Substitutions in an antibody Fv against a HicB-like antitoxin

The target was the HicB-like antitoxin of toxin-antitoxin system domain-containing protein.

Target sequence: MQFTVRLEESEEGGYTAQCLELPAAISEGDTKEEALENIKEAIQLVLEVTREQSQVLGEVTKVDVPIA

Starting Fv, with heavy (HC) and light (LC) chains each numbered sequentially: VH: EVQLVQSGAEVKKPGASVKVSCKASGIRSIVNIIHWVRQAPGQGLEWIGGILTYPGDTFYRRKFQGRVTMTADTSTSTVYMELSSLRSEDTAVYYCARKQKLGGEKKVYWGQGTLVTVSS VL: DVQVTQSPSSLSASVGDRVTITCRSSQSALDSYGKYTLSWYLHKPGKAPQLLIYEASNRASGVPDRFSGSGSGTDFTLTISSLQPEDFATYYCQQSPPISGTFGQGTKVEIK

This is the structural model for those sequences.
Amino acid sequence: MQFTVRLEESEEGGYTAQCLELPAAISEGDTKEEALENIKEAIQLVLEVTREQSQVLGEVTKVDVPIA
Amino acid sequence: EVQLVQSGAEVKKPGASVKVSCKASGIRSIVNIIHWVRQAPGQGLEWIGGILTYPGDTFYRRKFQGRVTMTADTSTSTVYMELSSLRSEDTAVYYCARKQKLGGEKKVYWGQGTLVTVSS
Amino acid sequence: DVQVTQSPSSLSASVGDRVTITCRSSQSALDSYGKYTLSWYLHKPGKAPQLLIYEASNRASGVPDRFSGSGSGTDFTLTISSLQPEDFATYYCQQSPPISGTFGQGTKVEIK
């Protein structure tokens, strides 16, 4: 699964990464590559937290969303 | 390296509150979860709850709901756990912990523990 | 809340013995990514708990290969193939999705 990540150079050096589809997922890194690797953990965490918070018990399924 | 440093031991009377801090260093994500676990004398490990440091969502074991409050200060990388209406059975060593999964490898970092003693 | 039960509560063993500890969760430990959120810890007095096994069967970094985890669904096992002097400790399983964590009551492994 792919996500869109916004990278910004911080004032103190290094990079901040934020997932656009999941704005709570934010990470930092000394390089672009490090920030992009760290955002994966943040994205996974946000997704798992959201799922557990909903406390939905039952069937889990996936749907395709056609996007032009 | 990730390091968690907790505040010092506390002695409290029944009915009082205690607030324990956990300062994290070496964490590269603004969003992460800090868990709190305690161990009373002669007892096993007991999970109290956790906090998602951004935006601040908390998750408490039902037993502690209404008595525990967790907060995070992202500017100082510090998490707090406050336990109110203390009873003698709340005497325990309290640990903060952070679980990390990076590159398929999982690690758990623990604070040094904070002894909270509740006695009359 | 998820209930987690370990068996046995304690056992006595000698160096070189094979030790088996079981863990049962009241709910499936399977997460949304198809991973079991079941971990095993070793705990000695005066020290922080040490992660041994995560995701039911993966050894944590630096953990000797005499430690292994297995199981699925609600039933899990920690095995120590040849007990060493440093392995006398209390062992905990934990059902730990990201925003919760239930420990079993512990299994104390004592020298015979």
């Amino acid at each position: 699964m792919q996500f869109t990540v916004r990278l910004e150079e911080s004032e103190e050096g290094g990079y901040t990464a934020q997932c656009l589809e999941l704005p709570a997922a934010i990470s930092e890194g000394d390089t672009k590559e490090e920030a992009l690797e760290n955002i994966k953990e943040a994205i996974q965490l946000v997704l798992e937290v959201t799922r557990e918070q909903s406390q939905v018990l039952g069937e889990v399924t996936k749907v395709d969303v056609p996007i032009a | 390296e990730v390091q968690l440093v907790q505040s010092g031991a506390e002695v409290k009377k029944p009915g009082a509150s205690v607030k324990v801090s956990c300062k994290a260093s070496g964490i590269r994500s603004i969003v992460n979860i800090i868990h709190w676990v305690r161990q009373a004398p002669g007892q096993g490990l007991e999970w109290i709850g956790g906090i998602l440091t951004y935006p601040g969502d908390t998750f408490y074991r039902r037993k502690f709901q209404g008595r525990v409050t967790m907060t995070a200060d992202t500017s100082t990388s510090t998490v707090y756990m406050e336990l109110s209406s203390l009873r003698s059975e709340d005497t325990a060593v309290y640990y903060c912990a952070r679980k990390q999964k990076l590159g398929g490898e999982k690690k758990v970092y623990w604070g040094q523990g904070t002894l909270v003693t509740v006695s009359s | 809340d998820v209930q987690v039960t370990q068996s046995p509560s304690s056992l006595s063993a000698s160096v070189g013995d094979r030790v088996t500890i079981t863990c049962r969760s009241s709910q499936s430990a399977l997460d949304s990514y198809g991973k079991y959120t079941l971990s095993w810890y070793l705990h000695k007095p005066g020290k922080a708990p040490q992660l041994l096994i995560y995701e039911a069967s993966n050894r944590a970094s630096g953990v000797p290969d005499r430690f292994s985890g297995s199981g699925s669904g609600t039933d899990f096992t920690l095995t120590i193939s040849s007990l060493q002097p440093e392995d006398f400790a209390t062992y905990y399983c934990q059902q730990s999705p990201p925003i919760s964590g239930t420990f079993g009551q512990g299994t104390k492994v004592e020298i015979k």

All structures and binding outcomes here were computed, and none was measured.

1. The first step was HC L52Y/LC P97R/LC I99D. HC Leu52 had rested against target Val49, LC Pro97 against target Glu52, and LC Ile99 against both and target Gln53. Compared with the starting parent sequence, the variant was predicted to bind more weakly. It had no reliable pose. Placing a carboxylate near target Glu52 may have contributed.

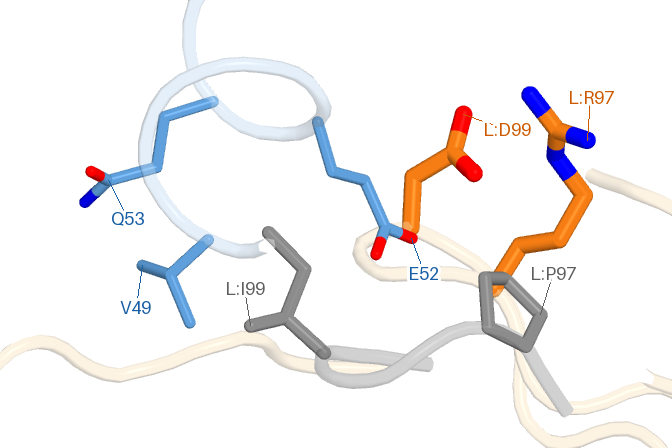
LC P97R/I99D laid onto the parent pose near target Val49, Glu52 and Gln53, with old side chains gray, new ones orange and target residues blue. Here and below, any dashes link polar atoms that lie close in one sampled model; the text counts only contacts that most of the models share.

2. HC V31T/LC P97Y replaced a valine that had touched target Ala42 and Val46 and the proline beside target Glu52. Predicted affinity increased greatly, and this became the parent sequence. HC Thr31 hydrogen-bonded to the backbone of target Ala24 and Ile26 and paired its own backbone with Ile26, while LC Tyr97 reached target Gln55. A hydroxyl satisfying exposed backbone groups plausibly helped, although neither substitution was tested alone.

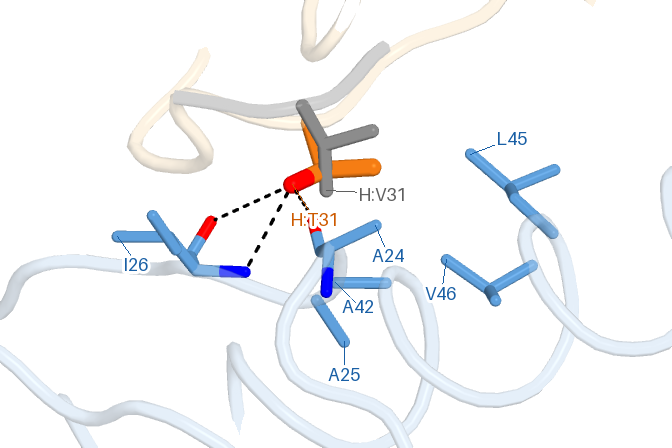
HC V31T with target Ala24, Ala25, Ile26, Ala42 and Val46.

3. Next came HC Q100R/LC Y97P/LC P98A. HC Gln100 had grazed target Glu41, LC Tyr97 had met target Gln55, and LC Pro98 had lain against target Glu48 and Glu52. The set was favorable for predicted binding and was carried forward. LC Ala98 made a backbone hydrogen bond to target Glu52, perhaps using the amide hydrogen that proline lacks. LC Pro97 returned to that glutamate, and HC Arg100 brought positive charge near target Glu41.

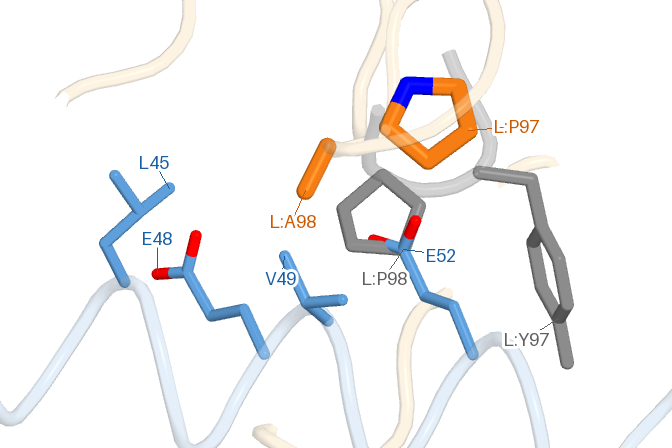
LC Y97P/P98A near target Glu48 and Glu52, with the old binder laid onto the new pose.

4. HC R28N/LC P97Y changed an arginine that had contacted target Glu28 and Gly29 and formed a salt bridge with Asp30, plus the proline on target Glu52. The variant was predicted to bind more weakly than the parent sequence. HC Asn28 kept only the backbone pairing with target Glu28, while LC Tyr97 still touched target Glu52, so the lost salt bridge and packing seemed the likelier cause.

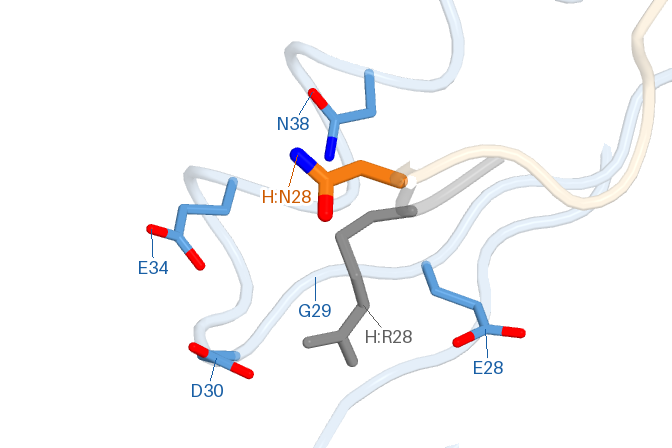
HC R28N with target Glu28, Gly29 and Asp30.

5. In LC Y33R/P97K/A98Y, the tyrosine had leaned on target Glu48 and Arg51, the proline on target Glu52, and the alanine on both glutamates. Computed affinity decreased sharply, and no dependable pose emerged. Adding positive charge near this acidic helix was apparently not enough, and LC Tyr98 may have been too bulky.

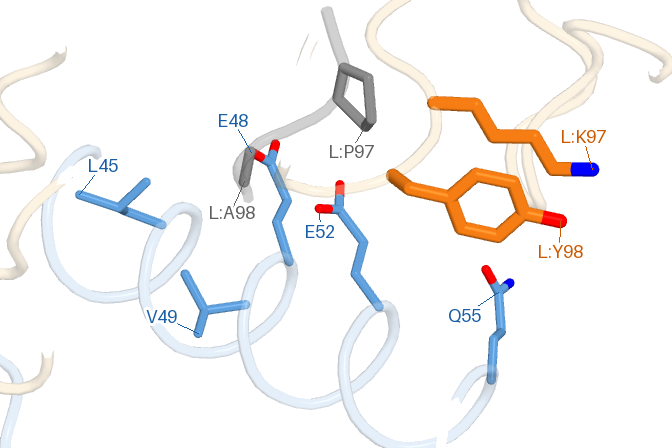
LC P97K/A98Y laid onto the parent pose near target Glu48, Val49 and Glu52.

6. HC N32V/LC P97N altered an asparagine at the edge of target Leu45 and the proline on target Glu52. The pair was about neutral for predicted binding and was not kept. HC Val32 remained peripheral. LC Asn97 hydrogen-bonded to target Glu52, but LC Ala98 and Ile99 lost their backbone bonds to it, suggesting an even trade.

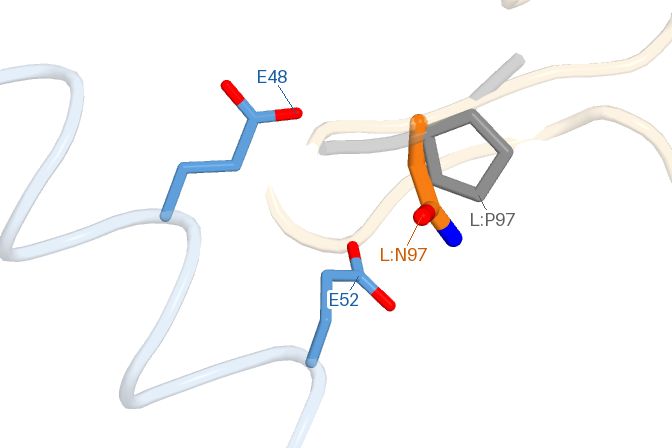
LC P97N with target Glu48 and Glu52.

7. HC Y54R/LC Y33A exchanged two tyrosines, the first on target Ala24 and Ile26, the second on target Glu48 and Arg51. Against the parent sequence, modelled binding was far weaker. The variant could not be placed with confidence. Arginine may have been a poor substitute for a ring on that nonpolar patch.

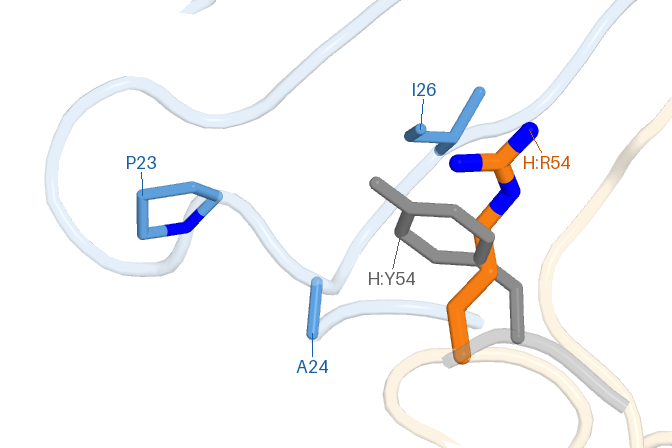
HC Y54R with target Pro23, Ala24 and Ile26.

8. HC T31V/LC A98P restored two starting residues. The threonine had hydrogen-bonded to target Ala24 and Ile26, and the alanine backbone to target Glu52. Expected affinity fell steeply. No trustworthy pose was obtained, but valine lacks the hydroxyl and proline the amide hydrogen, so both attachments probably suffered.

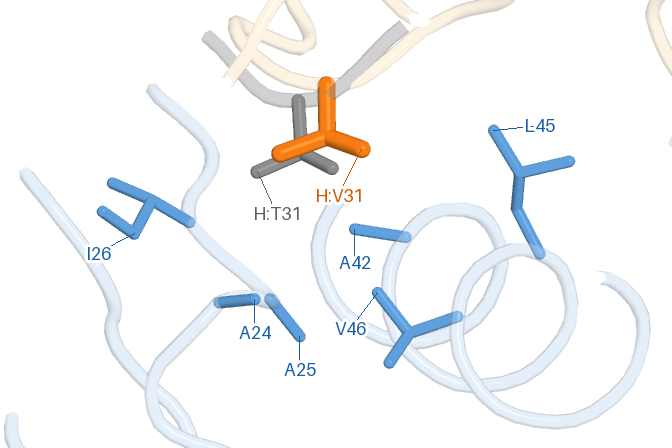
HC T31V with target Ala24, Ala25 and Ile26.

9. HC T31I/I33V/K99R changed the same threonine, an isoleucine on target Leu45 and a lysine skimming target Glu41. The set was strongly unfavorable for predicted binding. HC Val33 still met target Leu45 and HC Arg99 grazed it, but HC Ile31 held no stable contact. HC Arg28 and Ile30 lost their backbone pairing with the target strand, which the threonine may have helped to hold.

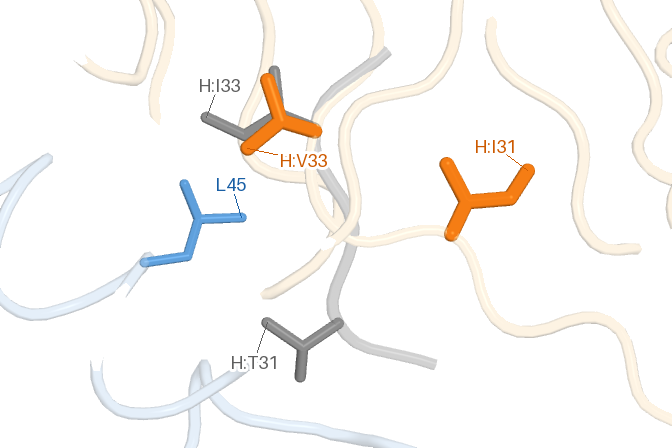
HC T31I/I33V near target Leu45, with the old binder laid onto the new pose.

10. This step was HC I30T/HC Y54R/LC A98P. HC Ile30 had paired backbones with target Ile26 and packed against it and Glu28. The tyrosine had covered target Ala24 and Ile26, and the alanine had bonded to target Glu52. The variant was computed to bind far more weakly than the parent sequence. HC Thr30 touched target Ser27 instead, HC Arg54 kept only target Ile26, and LC Pro98 only target Glu48. Lost backbone bonds to both strand and helix probably explained the drop.

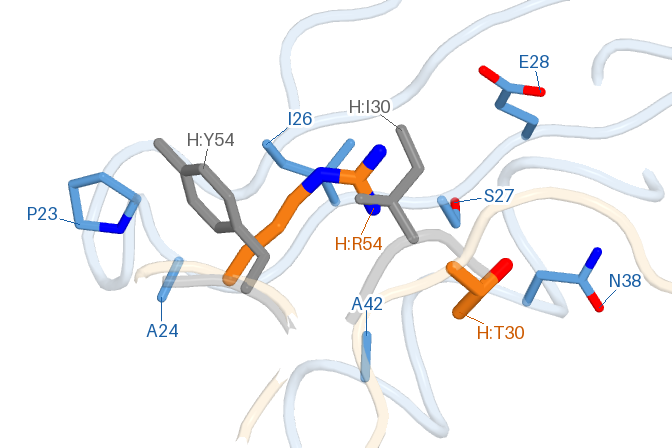
HC I30T/Y54R with target Ala24, Ile26, Ser27 and Glu28.

11. HC R28H/I30K replaced the arginine bridging to target Asp30 and the isoleucine on target Ile26 and Glu28. Predicted affinity decreased greatly. Both new residues kept their backbone bonds, but the pose shifted, and the salt bridge and some packing disappeared. Backbone pairing alone therefore seemed insufficient.

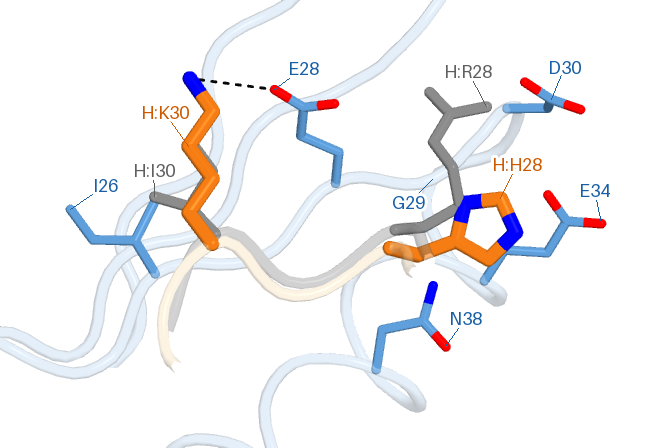
HC R28H/I30K with target Ile26, Glu28 and Asp30.

12. HC S29T/P55G/K101N involved three residues in only glancing contact, respectively around target Ile26, Ala24 and Glu41. The set was unfavorable for modelled binding. HC Asn101 gained a hydrogen bond to target Glu41, but the pose moved and HC Arg28 and Ile30 came unpaired from the target strand. The branched threonine or flexible glycine may have altered the loop shapes.

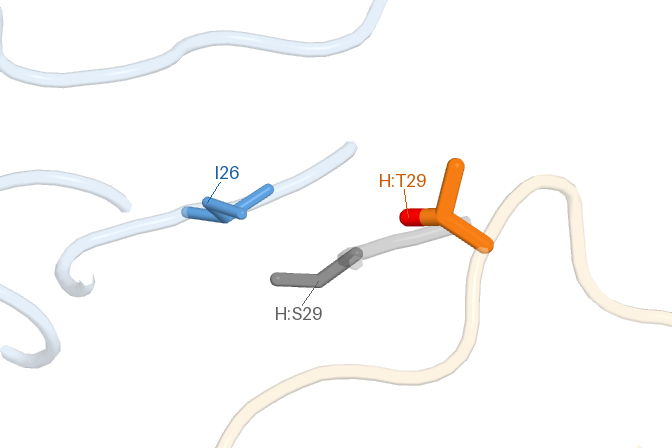
HC S29T near target Ile26, with the old binder laid onto the new pose.

13. In HC K99N/LC I99N, the lysine had brushed target Glu41, while the isoleucine had sat against target Val49, Glu52 and Gln53, with a backbone bond to Glu52. Predicted binding was much weaker than for the parent sequence. HC Asn99 stayed marginal, and LC Asn99 scarcely reached the helix. Losing the isoleucine's nonpolar packing was the likelier cause, consistent with the aspartate in step 1.

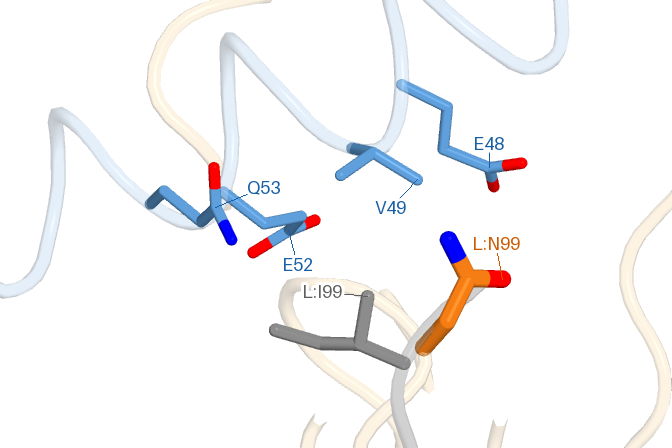
LC I99N with target Val49, Glu52 and Gln53.

14. HC T31A/LC A98D changed the threonine bonded to target Ala24 and Ile26 and the alanine beside target Glu48 and Glu52. Computed affinity dropped sharply, leaving the pose uncertain. The missing hydroxyl, an acid placed between two glutamates, or both could have been responsible.

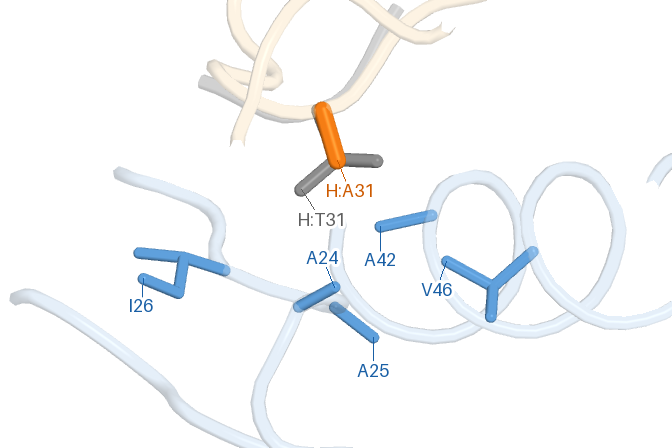
HC T31A with target Ala24, Ala25 and Ile26.

15. HC N32Y/LC Y33D replaced the asparagine grazing target Leu45 and the tyrosine on target Glu48 and Arg51. The pair was favorable for predicted binding and entered the parent sequence. HC Tyr32 only brushed target Leu45 and LC Asp33 made no lasting contact, so the contacts did not explain the gain. LC Tyr33 appeared dispensable, which pointed toward HC Y54R as the problem in step 7.

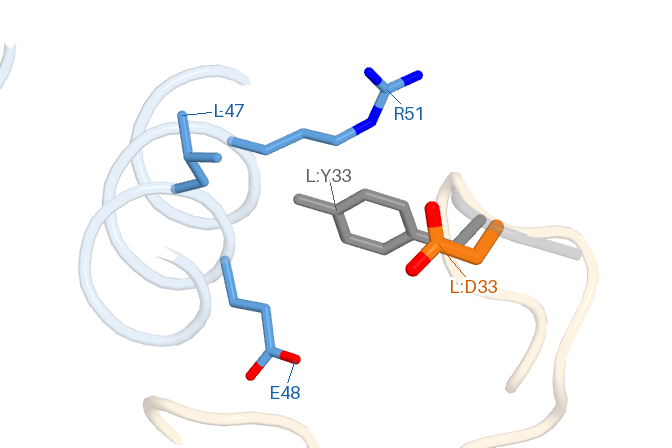
LC Y33D with target Leu47, Glu48 and Arg51.

16. HC T31I/Y54M/D57H changed the threonine and tyrosine that shared target Ala24 and Ile26, and an aspartate just reaching target Gln53. The variant was predicted to bind far more weakly than the parent sequence. HC His57 hydrogen-bonded to target Gln53, but HC Ile31 made only faint contacts and HC Met54 no steady ones. Those losses probably outweighed the new bond.

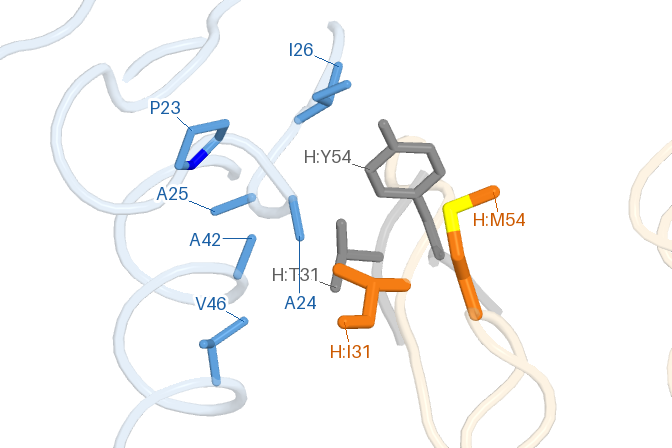
HC T31I/Y54M with target Pro23, Ala24, Ala25 and Ile26.

17. In HC R28A/T31F/F59H, the arginine had bridged to target Asp30, the threonine had bonded to target Ala24 and Ile26, and the phenylalanine had touched target Val49. Expected affinity decreased greatly, with no reliable pose. Alanine could not form the salt bridge, and a ring likely crowded the threonine's site, though the effects were not separated.

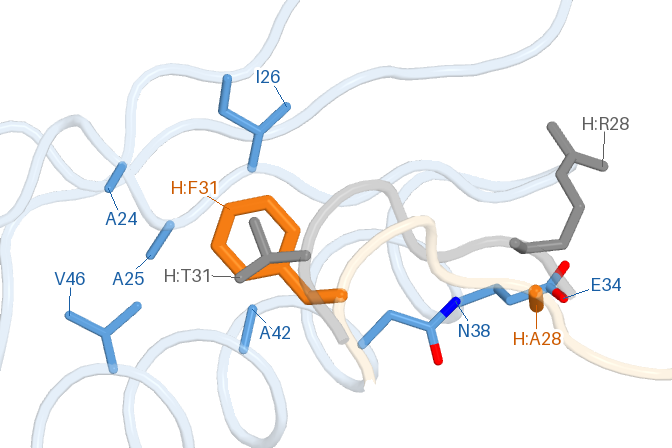
HC R28A/T31F with target Ala24, Ile26, Glu34 and Asn38.

The best design came from step 15. It carried HC V31T/N32Y/Q100R and LC Y33D/P98A, had a confidently modelled interface, and was predicted to bind far more tightly than the start.

Final sequence: VH: EVQLVQSGAEVKKPGASVKVSCKASGIRSITYIIHWVRQAPGQGLEWIGGILTYPGDTFYRRKFQGRVTMTADTSTSTVYMELSSLRSEDTAVYYCARKRKLGGEKKVYWGQGTLVTVSS VL: DVQVTQSPSSLSASVGDRVTITCRSSQSALDSDGKYTLSWYLHKPGKAPQLLIYEASNRASGVPDRFSGSGSGTDFTLTISSLQPEDFATYYCQQSPAISGTFGQGTKVEIK

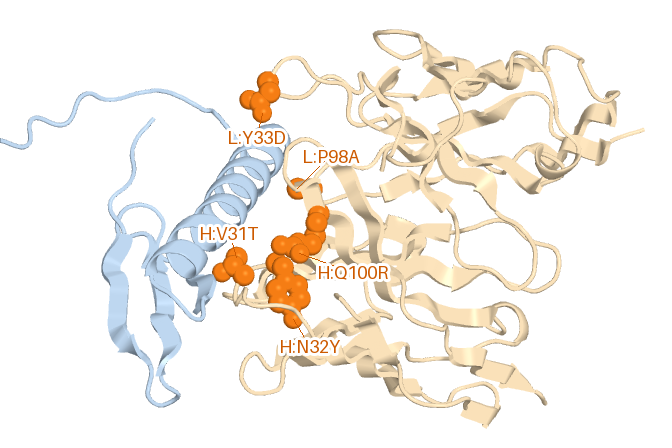
The whole final complex, with the target pale blue, the binder pale orange and side chains that differ from the start as orange spheres.

The predictions favored a first HC loop paired backbone to backbone with the target strand at Ile26 and Glu28. That loop did best with HC Arg28 reaching target Asp30, nonpolar HC Ile30, and the small hydroxyl-bearing HC Thr31. Every variant that replaced this threonine fared far worse, although always alongside other substitutions. Nearby, aromatic HC Tyr54 covered target Ala24 and Ile26.

Along the target helix, the predictions favored nonpolar HC Ile33, Leu52 and Phe59 and LC Ile99 over target Leu45 and Val49, with HC Arg98 and Arg100 forming salt bridges to target Glu41. Small LC Ala98 joined LC Ile99 in offering backbone bonds to target Glu52, while HC position 32 and LC positions 33 and 97 tolerated some variation. The substitutions to avoid were those that disturbed the strand pairing, removed the bridge to target Asp30, made LC position 99 polar, or put proline, bulk or an acid at LC position 98.